An arginine, set in a loop beside a glutamate, marked the site studied on the sulfurtransferase complex subunit TusB from Acinetobacter. The binder was a nanobody, numbered here sequentially along its chain. All structures and changes in binding were computed, and none was measured.

Target sequence: MLISTLFLIQSDYSSASTKLVQLQPLLQCSDSVVLMGDAVLHAQHDALQHVERLYVLDTDAALLTPQLPTHIQVISYAQFADICLAHTRCMSIK

Starting nanobody: QVQLVESGGGLVQVGGSLRLSCVVSGSISDYNSLGWYRQAPGKRREMVADIFRFGIATYAGSVKGRFTISRDNAKKTSYLQMNNVKPEDTGVYYCRLEGDEMYWGQGTQVTVSS

In silico complex, binder last:
Amino acid sequence: MLISTLFLIQSDYSSASTKLVQLQPLLQCSDSVVLMGDAVLHAQHDALQHVERLYVLDTDAALLTPQLPTHIQVISYAQFADICLAHTRCMSIK
Amino acid sequence: QVQLVESGGGLVQVGGSLRLSCVVSGSISDYNSLGWYRQAPGKRREMVADIFRFGIATYAGSVKGRFTISRDNAKKTSYLQMNNVKPEDTGVYYCRLEGDEMYWGQGTQVTVSS
């Protein structure tokens, strides 16, 4: 059975870089990443450059305006719920 | 048992348009997403676009705004509409189904000429 993990990056700004570096070797092609809160300020982090499914909630996307990176998909809370249901597990990274 | 068959590849001029299709056949009870990947000579295979069964699509930054992925659930078909193509879009395009495991098509060649 294929395992697909949705990683919720809920770390504060100062710790998020270290958490992303630690996460990078664990990412599989079926996995997705959601940046939340102040973690969205790391949207261009090198550890994320190969993440195919990279999301930010519309309520957090204001932190990136006007320079939202093109590789990020902005999602609503309803779309976030659908994405959660599309993965076999969800892991919060704080 | 599960087969993915791509079609619609070929030669297209810079700035032109091309539509790729991927038909899924065989027995699969559930799937998570249908996607398109591409591989240029000497490069790694990369995601182009992906659409979940619930209709949420994700795009590589290099194609966002130019390419559109869609699906027809009744026909078990995924489409990739490629508009305003560029030379860097040249490559073999693979359909992928994410289900109980990862399933791949055999690929279809897209060549962008100047």

Initially, binder D50 and E98 formed salt bridges with that arginine, target R53. CDR2 lay against the target helix bearing Q79, D82, I83 and A86, and CDR3 reached target L2 and S30. Each design was made from, and compared with, the best so far, termed the incumbent. Mutations always refer to the binder.

## Design 1: A57→T/G99→A

A57 in CDR2 grazed target Q73, and G99 in CDR3 grazed target L2. The variant's affinity was estimated to be higher than that of the starting nanobody, and it became the incumbent. The pose shifted: the T57 backbone hydrogen-bonded to target Q79, binder T58 to target Q73, and binder R45 formed a salt bridge with target E52. A99 remained marginal. The new seating may explain the gain, but neither mutation could be credited alone.

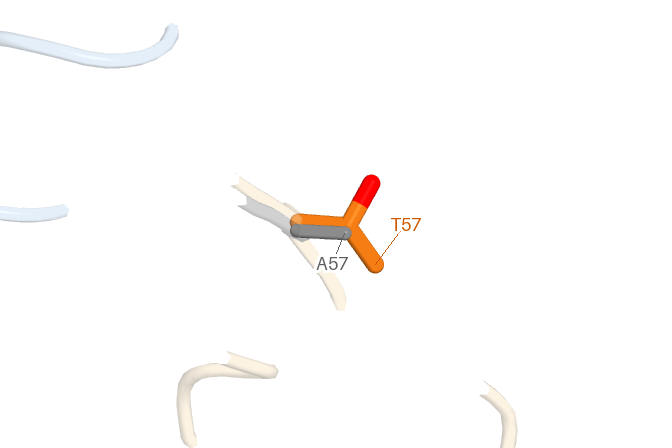
A57→T, with the old binder overlaid on the new pose, the old side chain gray and the new orange; target residues, blue in close-ups, are too distant to appear. In every panel, a dashed line is a polar contact in that particular model; only those that persist from model to model count as bonds in the text.

## Design 2: T58→R/E101→Q

T58 in CDR2 rested against target Y55 and I75 and hydrogen-bonded to Q73, while E101 in CDR3 skimmed target L2. The change was predicted to hurt binding severely. No reliable pose emerged. A long arginine may not fit the threonine's place against the target strand, although the mutations were not separated here.

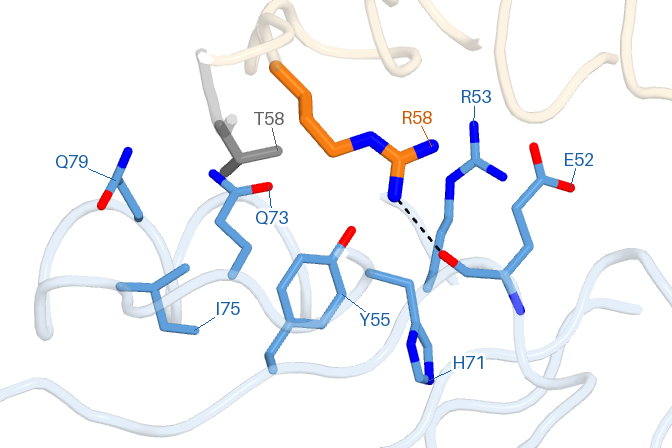
T58→R, with target residues including Y55, Q73 and I75.

## Design 3: E101→K

Here E101, only just in reach of target L2, was mutated alone. The modelled interaction was essentially unaffected, and the incumbent stayed. K101 was equally peripheral. Tolerance of a charge reversal suggested that position 58 had caused the loss in design 2.

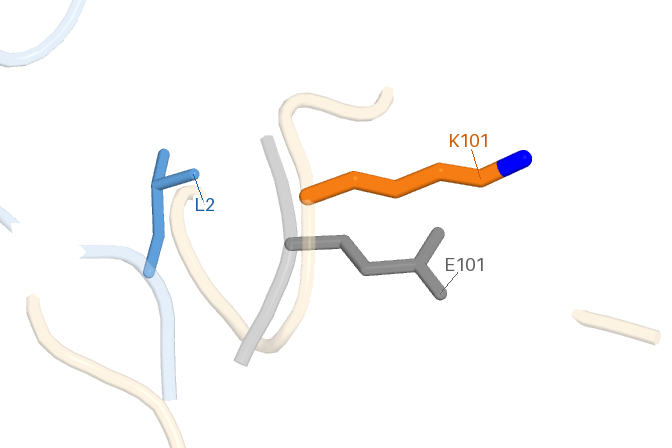
E101→K, with target L2.

## Design 4: F54→D

F54 in CDR2 brushed target D82 on the helix. With aspartate there, engagement was predicted to be impaired. D54 placed a negative charge near target D82, making repulsion the likely cause.

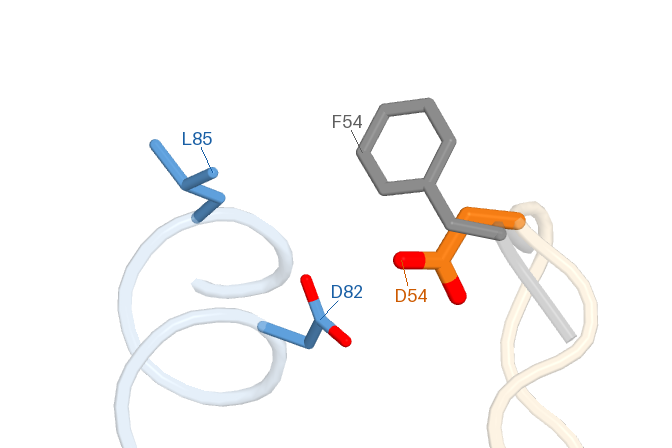
F54→D, with target D82 and L85.

## Design 5: D50→A

In the incumbent, D50 of CDR2 made only light contact with target R53, Y55 and Q73. The variant's estimated affinity was lower than the incumbent's. A50 kept no stable contact, and the binder adopted a different pose. The carboxylate may have helped position the binder through attraction to target R53.

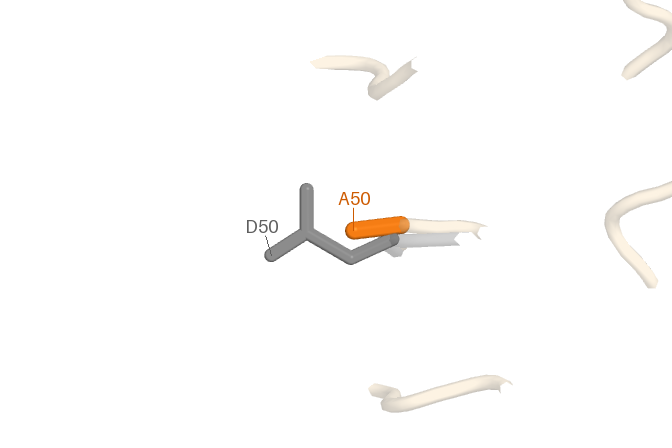
D50→A, with the old binder overlaid on the new pose and no target residue near enough to draw.

## Design 6: D50→I

The same aspartate, at the edge of target R53, Y55 and Q73, was replaced by isoleucine. This was computed to hurt binding badly, and the complex could not be placed with confidence. Like alanine, isoleucine removed the charge, and it probably also crowded a polar region with a branched, nonpolar group.

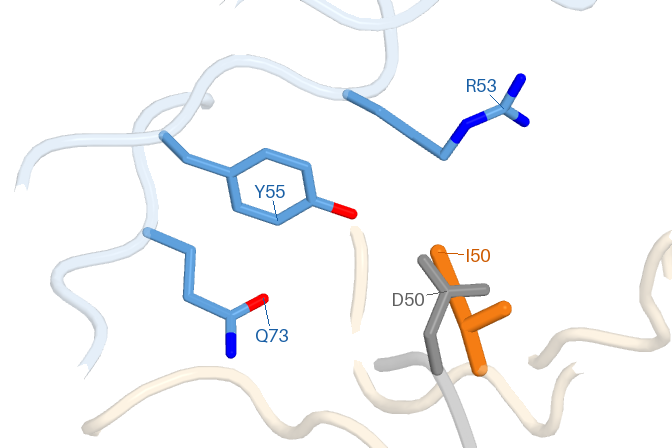
D50→I, with target R53, Y55 and Q73.

## Design 7: D50→I/R96→K

D50→I was combined with mutation of R96 in CDR3, which formed a salt bridge with target E52 and lay near the like-charged target R53. The predicted interaction suffered greatly, again without a dependable pose. Because D50→I alone had done the same, the effect of lysine remained unknown.

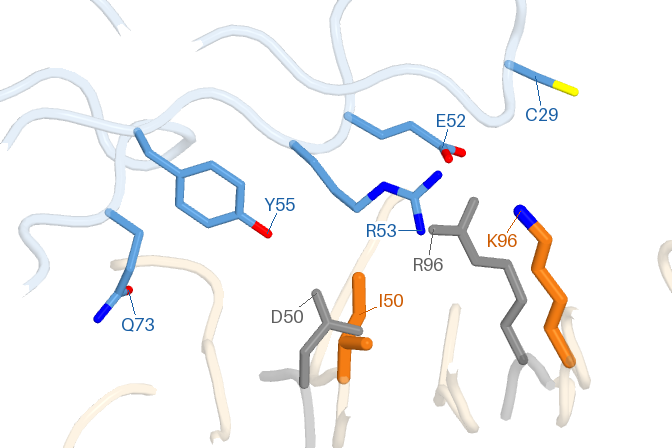
D50→I/R96→K, with target C29, E52, R53, Y55 and Q73.

## Design 8: F54→S

F54, in glancing contact with target D82, was changed to serine. Engagement was expected to be preserved, and the incumbent was retained. S54 made no lasting contact. The ring thus seemed dispensable, supporting charge as the explanation for design 4.

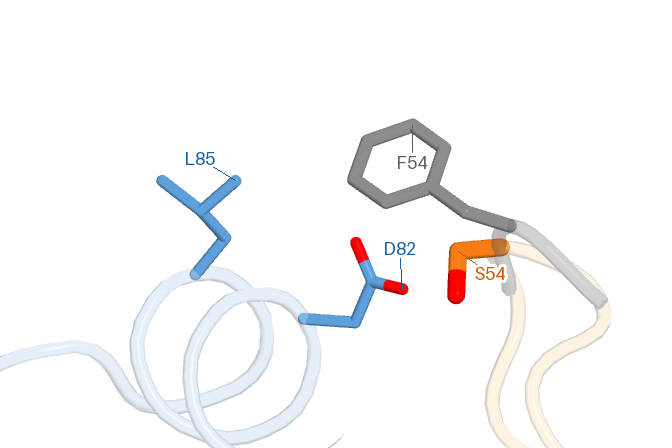
F54→S, with target D82 and L85.

## Design 9: R53→V

The binder's own R53, in CDR2, lightly touched target L85. The variant's affinity was estimated to fall below the incumbent's. V53 had no consistent target contact, while binder A60 met target H71. The contacts did not clearly explain the loss.

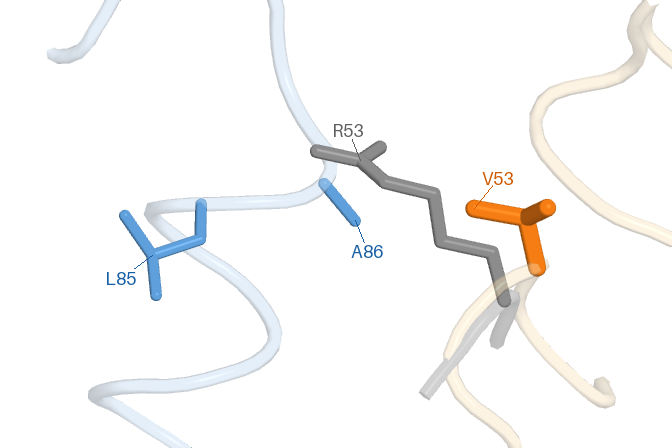
Binder R53→V, with target L85 and A86.

## Design 10: T58→L

T58, lying against target Y55 and I75 and bonded to Q73, was now mutated alone. The change was predicted to hurt binding heavily, and no credible pose was found. Leucine lacks the hydroxyl and, like arginine, is larger than threonine, so the position appeared to need a compact side chain.

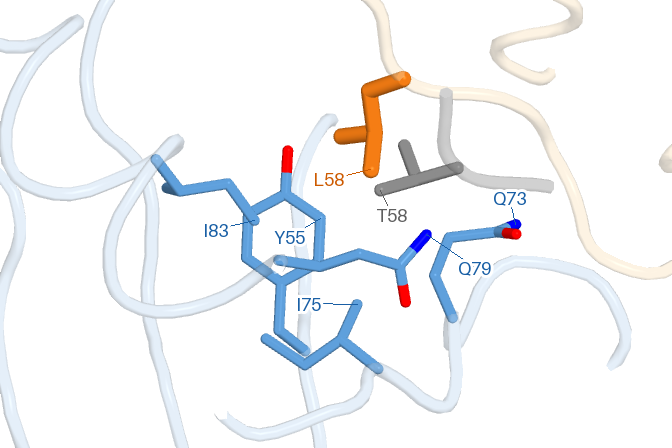
T58→L, with target Y55, Q73, I75, Q79 and I83.

## Design 11: I56→T

I56 in CDR2 leaned on target Q79 and D82. The modelled interaction benefited, and this design became the incumbent. T56 kept those contacts and added a hydrogen bond to target D82, although the backbone bonds from binder G61 and S62 to target I72 and T70 were lost. Threonine probably suited this polar helix face by retaining a branched shape while supplying a hydroxyl.

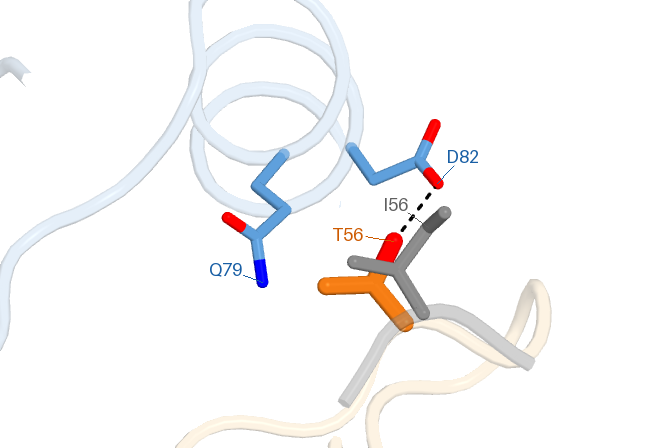
I56→T, with target Q79 and D82.

## Design 12: T57→A

T57, whose backbone bonded to target Q79, was returned to alanine. Engagement was predicted to be about the same, so T57 was kept. A57 had no persistent contact, but binder S33, D50 and F52 engaged target R53, perhaps in compensation. The threonine was evidently not essential in this background.

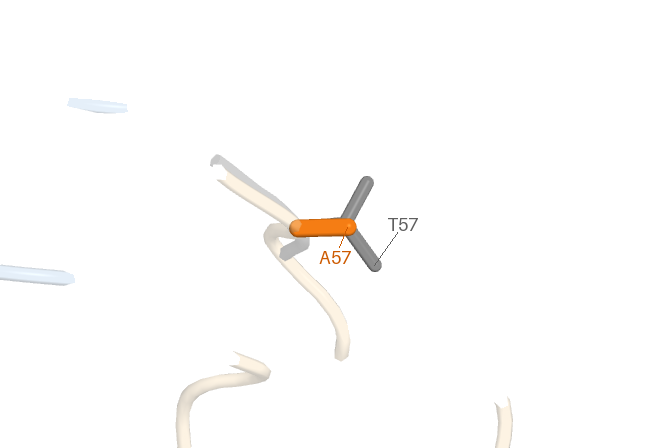
T57→A, with no target residue near enough to draw.

## Design 13: M102→E

M102 in CDR3 lay against target C29 and S30. The variant's estimated affinity exceeded the incumbent's, and the mutation was carried forward. E102 only skirted target L2 and S30. Elsewhere, binder S33 gained a hydrogen bond and D50 a salt bridge to target R53, while binder R45 lost its bridge to target E52. The benefit may therefore have been indirect, through closer engagement of the target arginine.

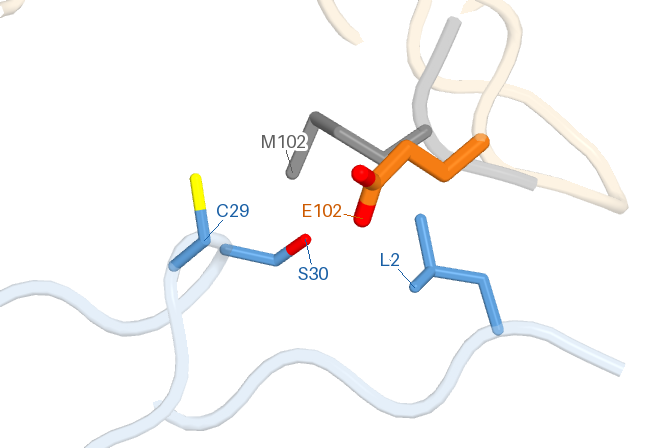
M102→E, with target L2, C29 and S30.

## Design 14: F52→D/T58→N

In CDR2, F52 covered target R53, I83 and A86, and T58 contacted target Y55 and Q73. The change was computed to hurt binding greatly, leaving no trustworthy pose. Aspartate would be a poor partner for nonpolar I83 and A86, but position 58 had already proved sensitive, so either mutation could have been responsible.

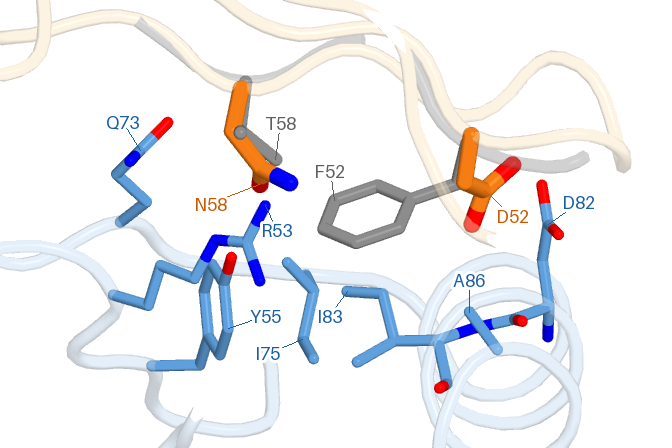
F52→D/T58→N overlaid on the earlier design's pose, with target residues including R53, Y55, Q73, I83 and A86.

## Design 15: R96→F

Binder R96 now hydrogen-bonded to target S30 and remained near target R53. The predicted interaction suffered markedly. F96 found no steady partner, binder S33 and F52 lost target R53, and binder N32 lost its bond to target A86. The arginine's polar reach apparently outweighed any repulsion from the neighbouring positive charge.

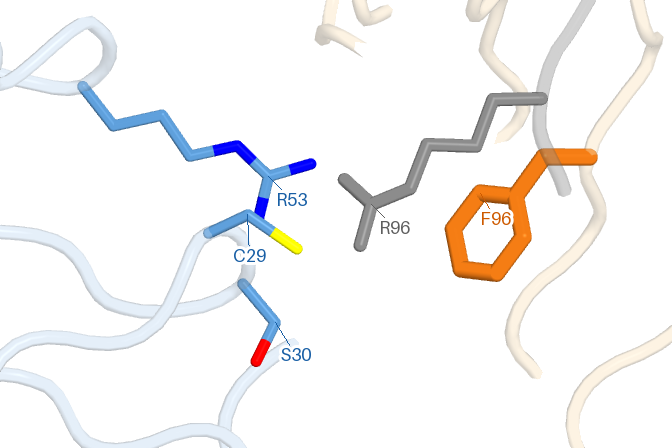
R96→F, with target C29, S30 and R53.

## Design 16: T56→R

T56 nestled against target Q79, D82 and I83, bonding to D82 through both backbone and side chain. With arginine, engagement was predicted to be severely impaired, and the pose was unresolved. Although arginine could in principle pair with D82, it was probably too large for a space that had accepted isoleucine and threonine.

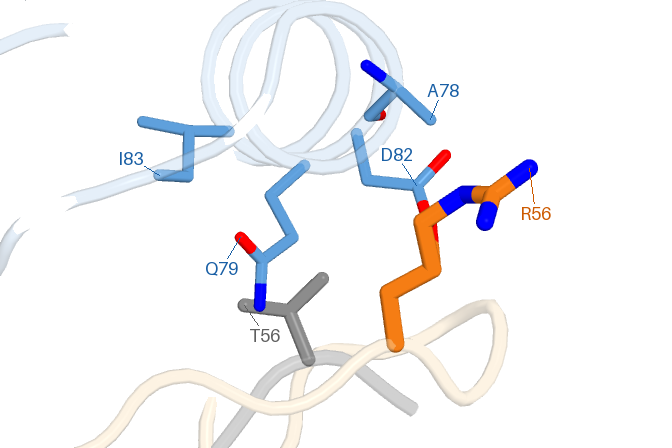
T56→R, with target A78, Q79, D82 and I83.

## Design 17: Y59→F/R96→L

The backbone of Y59 in CDR2 bonded to target Q73, and R96 bonded to target S30. The variant's affinity was estimated to be far below the incumbent's. F59 kept the backbone bond, whereas L96 lost stable contact, and binder N32, S33 and F52 gave up the same interactions as in design 15. That resemblance implicated position 96, though Y59→F was not tested alone.

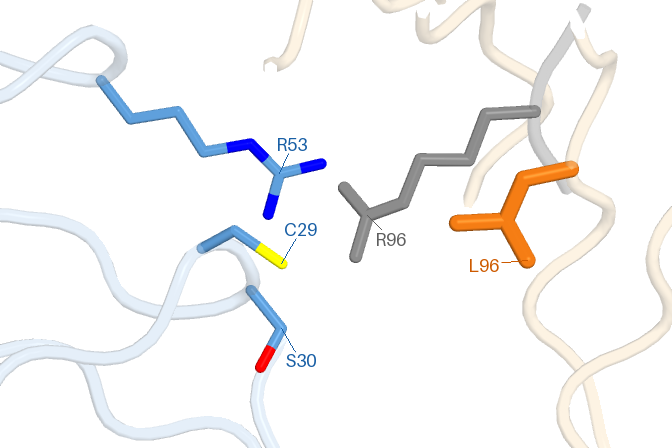
R96→L, with target C29, S30 and R53.

## Design 18: S33→V

S33 in CDR1 hydrogen-bonded to target R53. The change was predicted to help binding and was adopted. V33 only grazed target R53 and A86, while binder R96 settled against target C29 and binder E102 against target L2. The serine's bond was apparently expendable, and the gain may have reflected closer seating of CDR3.

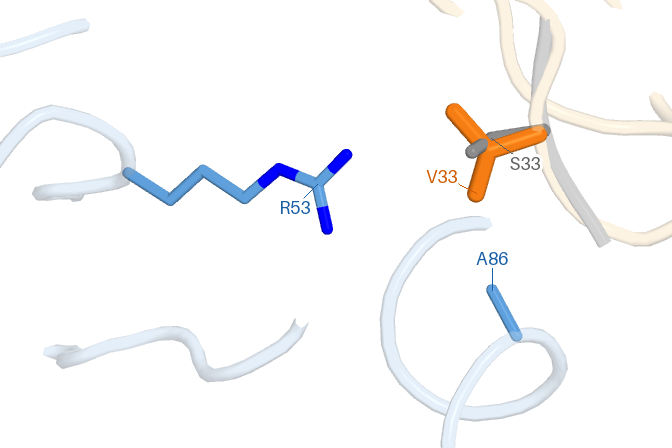
S33→V, with target R53 and A86.

## Final design and site preferences

Design 18 was the best overall, carrying S33→V/I56→T/A57→T/G99→A/M102→E. Its interface was modelled with confidence, and its predicted binding was far better than that of the start.

Final nanobody: QVQLVESGGGLVQVGGSLRLSCVVSGSISDYNVLGWYRQAPGKRREMVADIFRFGTTTYAGSVKGRFTISRDNAKKTSYLQMNNVKPEDTGVYYCRLEADEEYWGQGTQVTVSS

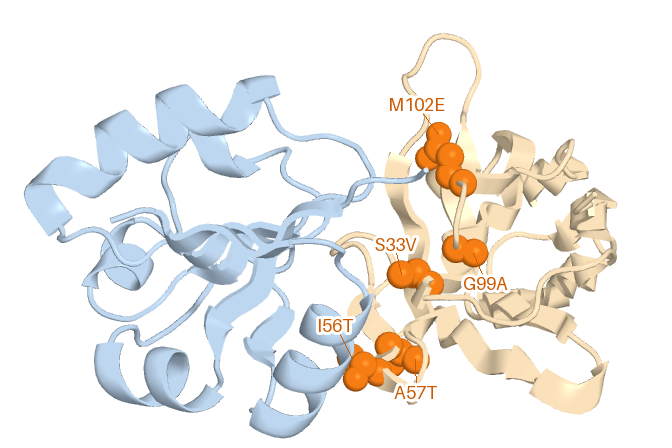
The final complex, with the target pale blue, the binder pale orange and side chains that differ from the start as orange spheres.

The predictions favored an interface carried largely by CDR2: a compact hydroxyl-bearing threonine at binder position 56 against target D82, threonine at 58 against target Y55 and Q73, and aspartate at 50 facing target R53. In CDR3 they favored arginine at 96, reaching target C29 and S30. Binder F52 on target I83 and A86, and binder E98 paired with target R53, also featured in the final interface, though neither was tested alone. Valine at 33 and glutamate at 102 were preferred, probably for indirect reasons, while positions 57 and 101 tolerated the single changes tried.

The predictions disfavored larger side chains at 58, arginine at 56, nonpolar residues at 50 or 96, valine at binder position 53, and a negative charge at 54 beside target D82.